The target is a bacterial pyridoxamine 5'-phosphate oxidase N-terminal domain-containing protein.

Target sequence: MAETPSTQQFEFLAKPNPSVMATLRKDGTPVTVATWYLLEGDRIRFNLDASRVRLQHLKRDPRVSLTVLADGDWYSHVSIQGRVVEIADDPELEGIDKISRHYTGNPYPVRDQPRVDVWISIDKVHGWGATAK

Starting antibody Fv, numbered sequentially along its heavy (H:) and light (L:) chains: VH: DVQLQESGPSLVKPSQTLSLTCSVTGDSSTILAWSWIRKFPGNRLEYMGYVLLQGSPYYNPSLKSRISITRDTSKNQYYLDLNSVTTEDTATYYCANGNLAYWGQGTLVTVSA VL: DIVLTQSPATLSVTPGNSVSLSCRASQSVKNELHWYQQKSHESPRLLIKAASERLSGIPSRFSGSGSGTDFTLSINSVETEDFGMYFCQQTYELPPTFGGGTKLEIK

Here is the predicted structure of the unmutated complex.
């Protein structure tokens, strides 16, 4: 179930901003990675190379934290706490292409790696700077 | 608002390298990809390639081996190099952002002996 | 590469009349088809993205329709500032490709 971002938070999340995703290792150690994301209605979509260790983290522990920042502005950002709600193979690369078009205007150029879509819920939202409230 | 402007030579000899610069001004903070497009005489458009903010490029296979698209983040400039040009490379060259919503004014480059 | 065929090559119209411009793809591009206008001595201008999504600031007399292989740009009640070249472009697969264009000119 989506917690509804404010209008300003929604508009910020809808832009192709840089983001950092946090996942948990088996022992609970948090790990972070810079990644693309896509706001889809009340969920956030990610797409991963199927070989990434991060996918194993997500299959074991559904807790995810995401921070989205404006490029060049450390004081405007939105933080999300969420949970994995769906994982699906992306054999036709439709998922990565959709995200790629959002960020670059073009489908993803690397075609020979298996990919996986992951969707998370938006459970909590916190904004700073221009996205506060 | 973002503004793009191409600069470089208007005349290049065959077999040389065509080198162009795209200078970007204004608020480009949400733009993560930069493209080069050319328009041949006769109104045919060709997408040449792009470079991501992180430096990864894509090149049209028709130009592979001859094309290089790079960037200098400190100058907010994006570069096109096209090697071994022929008269068939005569075109107006445009830089643009990733989804082609913002275009430079274009610069005509003629390849002639 | 996906070939986009635009027709007609030239379309003559009296201002106030409505027109439709065609773009046909050699294979399905789903809805990843975009329309550009280029007037004399100007850069291309994105009008419609994703087959039917008009960009902010584009007059409502412009509309796009179609999916798959057949796409149409419609201009209701053409105005004198609308004359120029119109190009379609697909971004369904790399390399992105453009159509050969339709010239819209005054009758």
């Amino acid at each position: 179930m989506a917690e509804t971002p404010s209008t300003q938070q929604f508009e910020f999340l809808a832009k192709p901003n840089p983001s950092v995703m946090a996942t948990l290792r088996k022992d609970g150690t948090p790990v972070t990675v810079a990644t693309w994301y896509l706001l889809e209605g009340d969920r956030i979509r990610f797409n991963l190379d199927a070989s990434r260790v991060r996918l194993q983290h997500l299959k074991r522990d559904p807790r995810v934290s995401l921070t989205v920042l404006a490029d060049g502005d450390w004081y405007s950002h939105v933080s999300i706490q969420g949970r994995v709600v769906e994982i699906a193979d992306d054999p036709e690369l439709e998922g990565i292409d959709k995200i790629s078009r959002h960020y670059t205007g073009n489908p993803y150029p690397v075609r020979d790696q298996p990919r996986v879509d992951v969707w998370i819920s938006i459970d909590k939202v916190h904004g700073w700077g221009a996205t506060a409230k | 608002d973002v503004q793009l402007q191409e600069s470089g030579p208007s005349l290049v000899k065959p077999s040389q390298t065509l080198s162009l610069t795209c200078s970007v001004t204004g608020d480009s903070s949400t733009i993560l990809a930069w493209s080069w497009i050319r328009k041949f005489p006769g109104n045919r458009l060709e997408y040449m390639g792009y470079v991501l903010l992180q430096g990864s490029p894509y090149y049209n296979p028709s130009l592979k081996s001859r094309i290089s698209i790079t960037r200098d983040t400190s100058k907010n400039q994006y570069y096109l190099d096209l090697n071994s040009v022929t008269t068939e490379d005569t075109a107006t060259y445009y830089c643009a952002n990733g989804n082609l919503a913002y275009w430079g004014q274009g610069t005509l480059v003629t390849v002639s002996a | 590469d996906i070939v986009l065929t635009q027709s007609p090559a030239t379309l003559s119209v009296t201002p106030g009349n409505s027109v439709s411009l065609s773009c046909r793809a050699s294979q399905s591009v789903k809805n990843e088809l975009h329309w550009y206008q280029q007037k004399s001595h100007e850069s291309p201008r994105l009008l419609i993205k994703a087959a039917s999504e008009r960009l902010s600031g584009i007059p409502s007399r412009f509309s796009g329709s179609g999916s798959g292989t057949d796409f149409t740009l419609s201009i209701n009640s053409v105005e004198t500032e609308d004359f120029g070249m119109y190009f379609c472009q697909q971004t369904y697969e790399l390399p992105p490709t453009f159509g050969g264009g339709t010239k819209l000119e005054i009758k």

All structures and binding effects described here are computed predictions, not laboratory measurements.

## Mutant 1

What happens with tyrosine in place of both H:Ser29 and L:Glu32, and isoleucine in place of L:Leu94? The predicted effect is strongly negative, so the starting design remains the reference. No reliable pose emerges. Losing L:Glu32's salt bridge to target Arg101 may matter, though L:Leu94 also packed against the target and H:Ser29 grazed it.

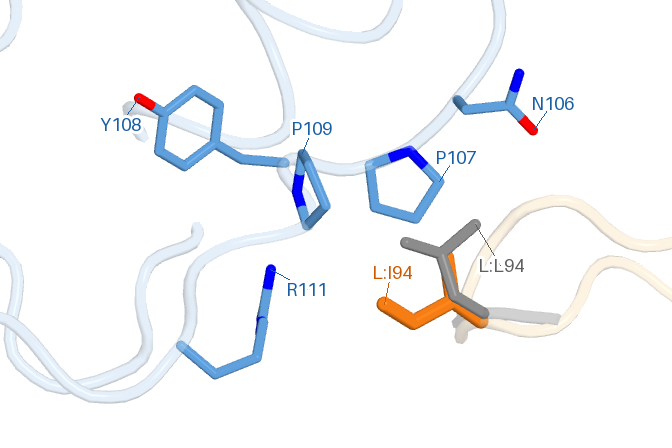
Isoleucine (orange) in place of L:Leu94 (gray), overlaid on the earlier pose near target Asn106, Pro107 and Pro109 (blue). Only one of the repeated predictions is pictured each time, with dashes for its possible hydrogen bonds; the text follows the consensus of the predictions, so the two can differ.

## Mutant 2

What about lysine in place of H:Asn99, valine in place of L:Thr91 and tryptophan in place of L:Leu94? The predicted effect is positive, and this becomes the reference.

In CDR-H3, H:Asn99 only brushed the target, whereas the longer lysine hydrogen-bonds to the backbone of target His102. In CDR-L3, valine keeps the backbone hydrogen bond to target Arg101, and tryptophan's broad ring lies against target Asn106 and Pro109, giving up leucine's contact with Pro107. H:Tyr50 and H:Leu32 gain packing, while H:Leu52 loses some. No single change can take the credit.

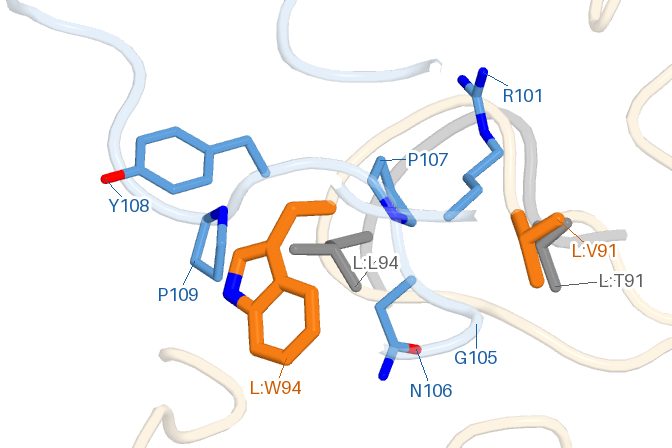
Tryptophan at L:94 and valine at L:91, with target Arg101, Asn106 and Pro109.

## Mutant 3

How does CDR-H2 respond to serine in place of H:Tyr50 and phenylalanine in place of H:Tyr58? The prediction is negative. Phenylalanine still packs against target Pro109, but serine hardly reaches Asn106, where H:Tyr50 covered target Thr104, Asn106 and Pro109. Losing that ring probably outweighs new packing by H:Leu52 and L:Pro96.

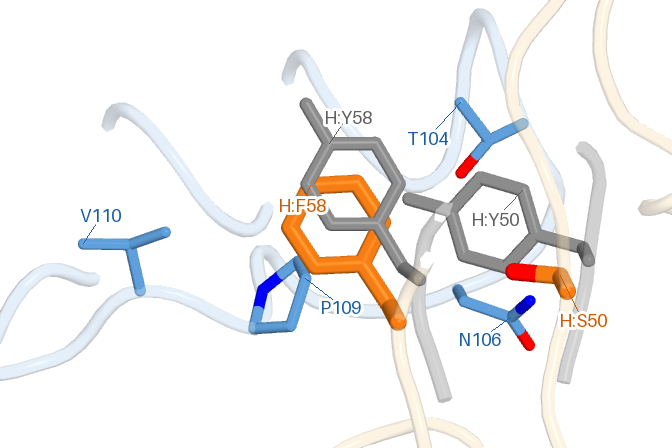
Serine at H:50 and phenylalanine at H:58, with target Thr104, Asn106 and Pro109.

## Mutant 4

What does glutamine in place of H:Lys99 do? The predicted effect is neutral, and lysine stays. Glutamine keeps the bond to target His102's backbone, adds one to Tyr103's and touches Gly105. Hydrogen bonding may matter more here than charge.

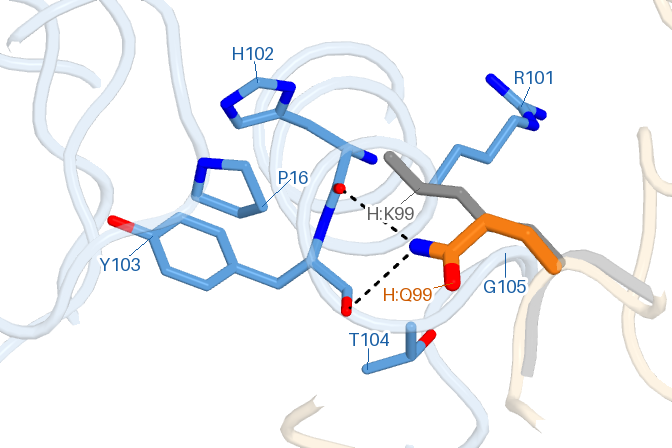
Glutamine at H:99, with target His102, Tyr103 and Gly105.

## Mutant 5

And tyrosine in place of H:Leu32, in CDR-H1? Predicted binding is essentially unchanged, so leucine remains. Leucine packed against target Pro16 and Tyr103. Tyrosine hydrogen-bonds to Pro16's backbone and rests against Pro16, Pro18 and Asp71, apparently an even trade.

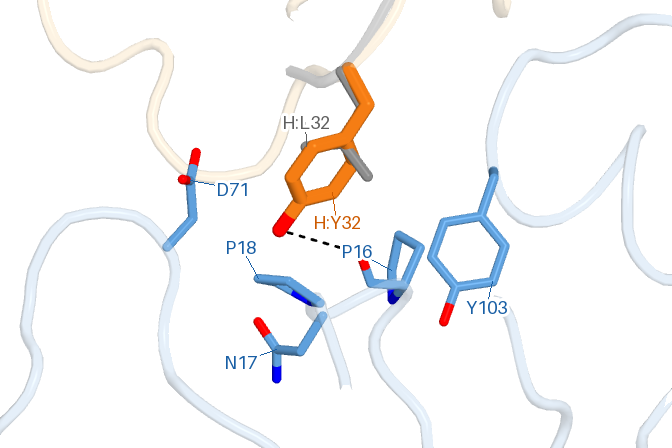
Tyrosine at H:32, with target Pro16, Pro18 and Asp71.

## Mutant 6

What follows from arginine in place of H:Tyr58 and glycine in place of L:Val91? A large negative effect is predicted, without a dependable pose. The ring against target Pro109 is gone, and glycine may loosen the backbone that bonded to target Arg101.

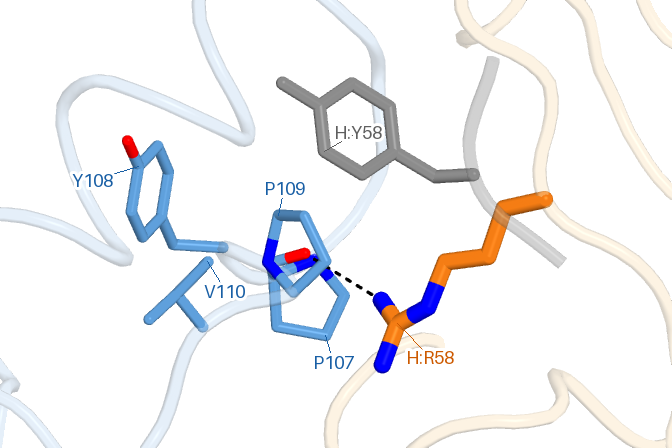
Arginine at H:58, near target Pro109.

## Mutant 7

How about aspartate in place of L:Glu32, with serine in place of both L:Val91 and L:Trp94? The prediction is sharply negative, and the pose uncertain. Aspartate may be too short for the salt bridge to target Arg101, while serine offers little of tryptophan's surface for target Asn106 and Pro109.

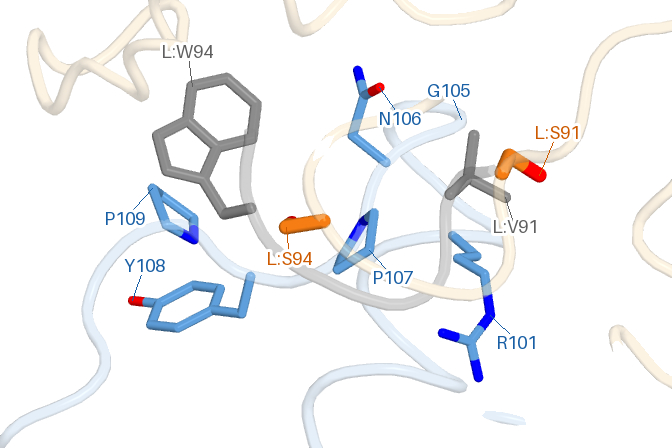
Serines at L:91 and L:94, with target Arg101, Asn106 and Pro109.

## Mutant 8

What comes of leucine in place of both H:Lys99 and L:Val91, plus tyrosine in place of L:Glu32? The computed effect is strongly negative. No trustworthy pose is available, but leucine's side chain cannot replace lysine's hydrogen bond to target His102, and tyrosine has no charge to pair with target Arg101.

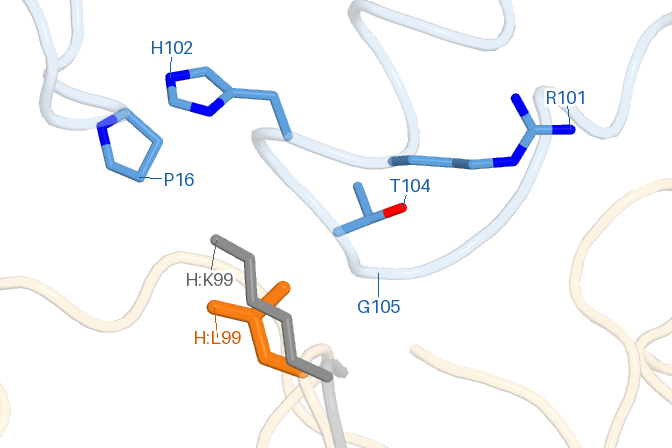
Leucine at H:99, near target His102.

## Mutant 9

How do aspartate in place of H:Tyr50 and glutamine in place of L:Glu32 fare? Their predicted effect is very negative, leaving the complex poorly defined. One removes the ring against target Thr104, Asn106 and Pro109, and the other neutralizes target Arg101's partner. Either could be responsible.

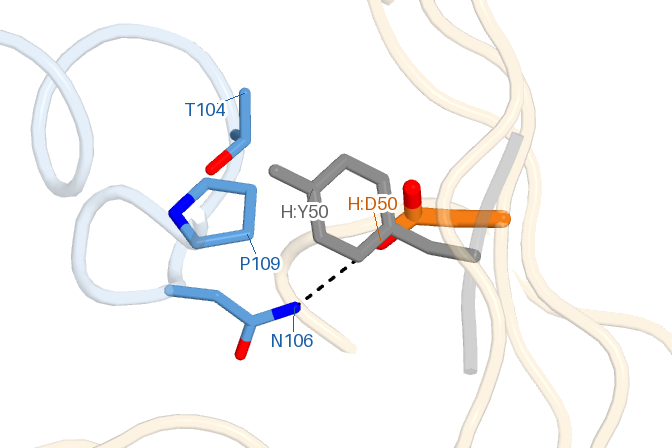
Aspartate at H:50, with target Thr104, Asn106 and Pro109.

## Mutant 10

What if aspartate in place of H:Tyr50 comes with phenylalanine in place of H:Leu52 and tryptophan in place of L:Tyr92? The prediction is strongly negative, with no convincing pose. H:Leu52 only skimmed target Thr104, and L:Tyr92 held target Arg101 through a backbone bond, so the missing H:Tyr50 ring is a plausible but unproven cause.

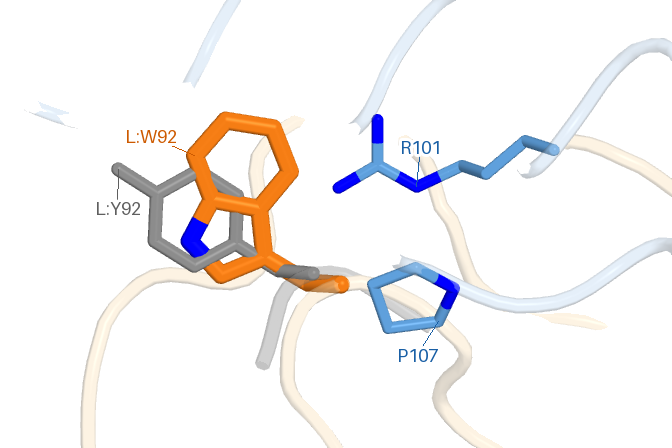
Tryptophan at L:92, with target Arg101 and Pro107.

## Mutant 11

What does tyrosine in place of H:Ala33 do in CDR-H1? This change alone has a large negative predicted effect. Alanine's methyl group sat against target Thr104. The new pose is unreliable, but a ring probably has no room there.

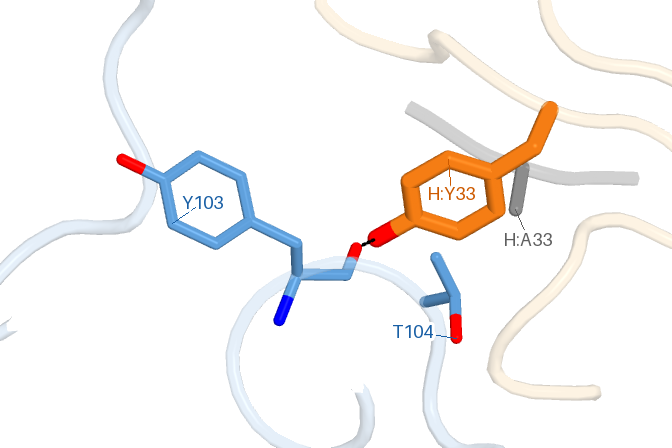
Tyrosine at H:33, with target Tyr103 and Thr104.

## Mutant 12

And histidine in place of H:Gly98, in CDR-H3? The modelled effect is heavily negative, and no clear pose results. Glycine lightly touched target Thr104, Gly105 and Asn106. A bulky side chain may crowd that stretch or distort the antibody's loop.

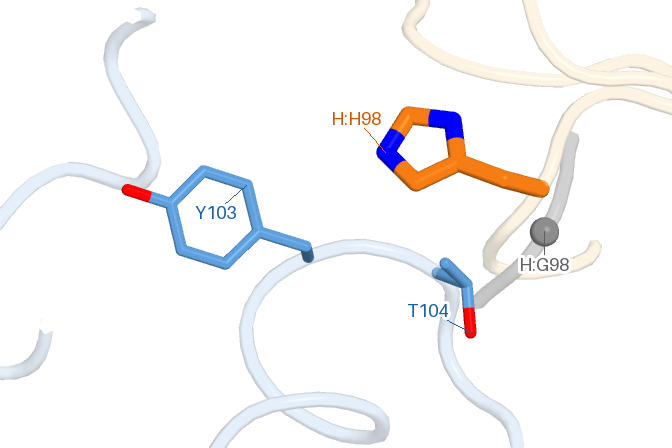
Histidine at H:98, with target Tyr103 and Thr104.

## Mutant 13

What happens with phenylalanine in place of H:Tyr58 and serine in place of L:Val91? The predicted effect is strongly negative, and the pose doubtful. Phenylalanine preserved the packing against target Pro109 in mutant 3, so suspicion falls on serine, which may unsettle the backbone bond to target Arg101.

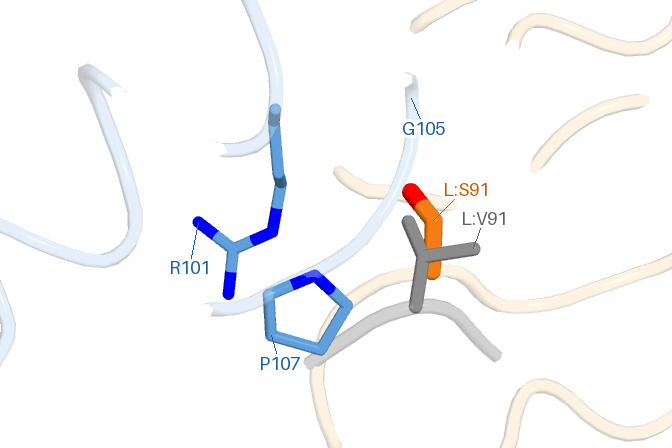
Serine at L:91, with target Arg101, Gly105 and Pro107.

## Mutant 14

What does aspartate in place of L:Glu93 do in CDR-L3? The prediction is positive, making this the new reference. Glutamate merely grazed target Pro107, whereas aspartate forms a salt bridge with target Arg111. The charge is the same, so the shorter side chain presumably positions it better.

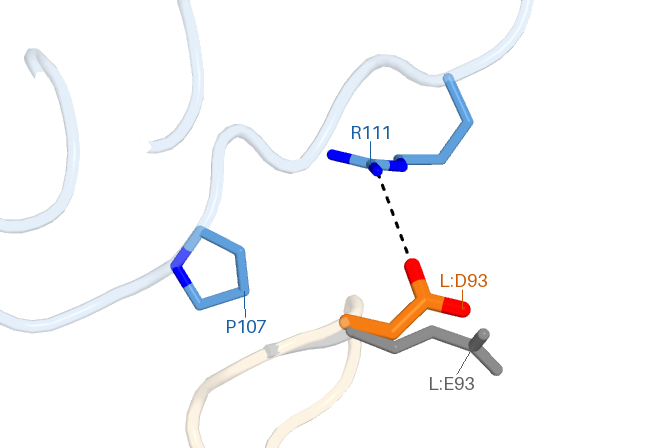
Aspartate at L:93, with target Pro107 and Arg111.

## Mutant 15

How about lysine in place of H:Leu32 and alanine in place of H:Pro57? A positive effect is predicted, and both changes join the reference. Lysine exchanges leucine's packing against target Pro16 and Tyr103 for a hydrogen bond to Pro16's backbone and a salt bridge with Asp71.

Tyrosine bonded to that backbone without benefit, which suggests the charge helps. Neither residue at H:57 makes steady contact, but an indirect contribution through CDR-H2 remains possible.

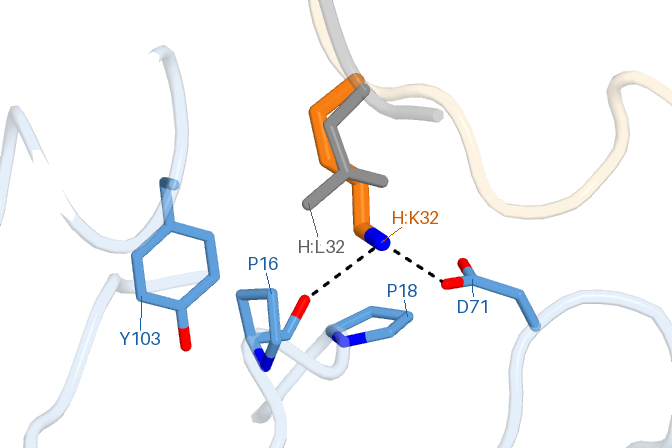
Lysine at H:32, with target Pro16, Asp71 and Tyr103.

## Mutant 16

What results from alanine in place of H:Leu52, phenylalanine in place of L:Val91 and glycine in place of L:Asp93? The predicted effect is strongly negative. Glycine forfeits the salt bridge to target Arg111, and alanine loses faint contacts with target Trp36 and Thr104. Phenylalanine keeps the backbone bond and adds packing against target Gly105 and Asn106, but H:Tyr47 stops packing against Asn106. The added contacts apparently cannot offset the losses.

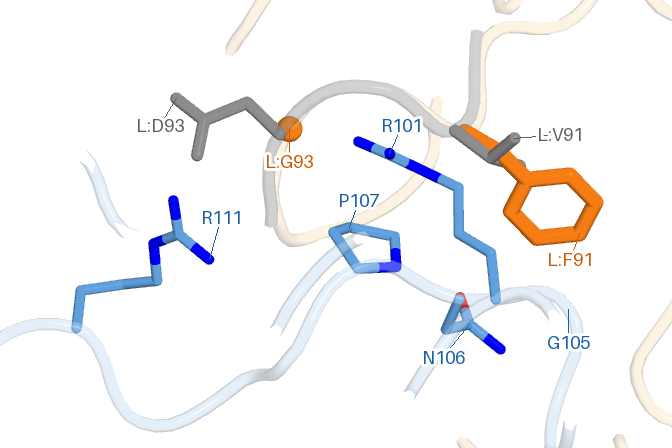
Phenylalanine at L:91 and glycine at L:93, with target Gly105, Asn106 and Arg111.

## Mutant 17

What about glutamate in place of L:Val91? The prediction is strongly negative. The backbone bond to target Arg101 survives, while H:Tyr47 loses its packing against target Asn106. These contacts hardly explain so large an effect, although burying a charge here could be costly.

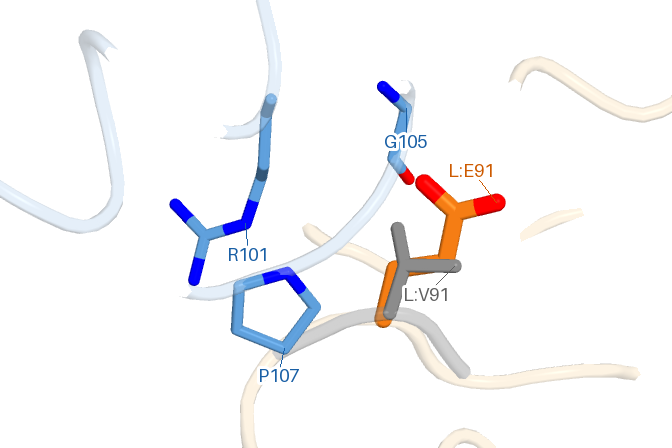
Glutamate at L:91, with target Arg101, Gly105 and Pro107.

## What the target wants

Mutant 15 is the best design, with predicted binding far better than at the start. It carries H:Lys32, H:Ala57, H:Lys99, L:Val91, L:Asp93 and L:Trp94.

Final sequence: VH: DVQLQESGPSLVKPSQTLSLTCSVTGDSSTIKAWSWIRKFPGNRLEYMGYVLLQGSAYYNPSLKSRISITRDTSKNQYYLDLNSVTTEDTATYYCANGKLAYWGQGTLVTVSA VL: DIVLTQSPATLSVTPGNSVSLSCRASQSVKNELHWYQQKSHESPRLLIKAASERLSGIPSRFSGSGSGTDFTLSINSVETEDFGMYFCQQVYDWPPTFGGGTKLEIK

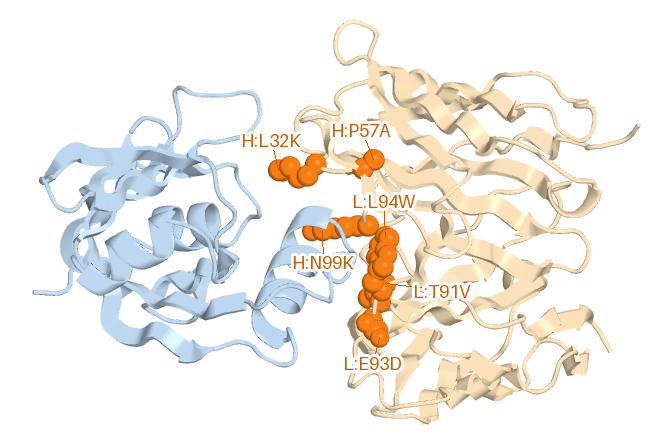
The final complex, with the target pale blue, the binder pale orange and the changed side chains as orange spheres.

The predictions favor complementary charges: L:Glu32 for target Arg101, L:Asp93 for target Arg111, H:Lys32 for target Asp71 and the unvaried L:Lys30 for target Glu94. They also favor aromatic side chains along the target's Thr104 to Pro109 stretch, supplied by H:Tyr47, H:Tyr50, H:Tyr58 and L:Trp94. At H:99, either lysine or glutamine can donate a hydrogen bond to target His102's backbone.

L:91 and L:92 hold target Arg101 through backbone bonds, and compact, nonpolar valine appears to suit L:91. Every mutant replacing that valine fared much worse, though only glutamate was tried alone. The predictions argue against a negative charge there, against bulk at H:Ala33 or H:Gly98 and, less directly, against giving up the H:Tyr50 ring or the salt bridges to the target's arginines.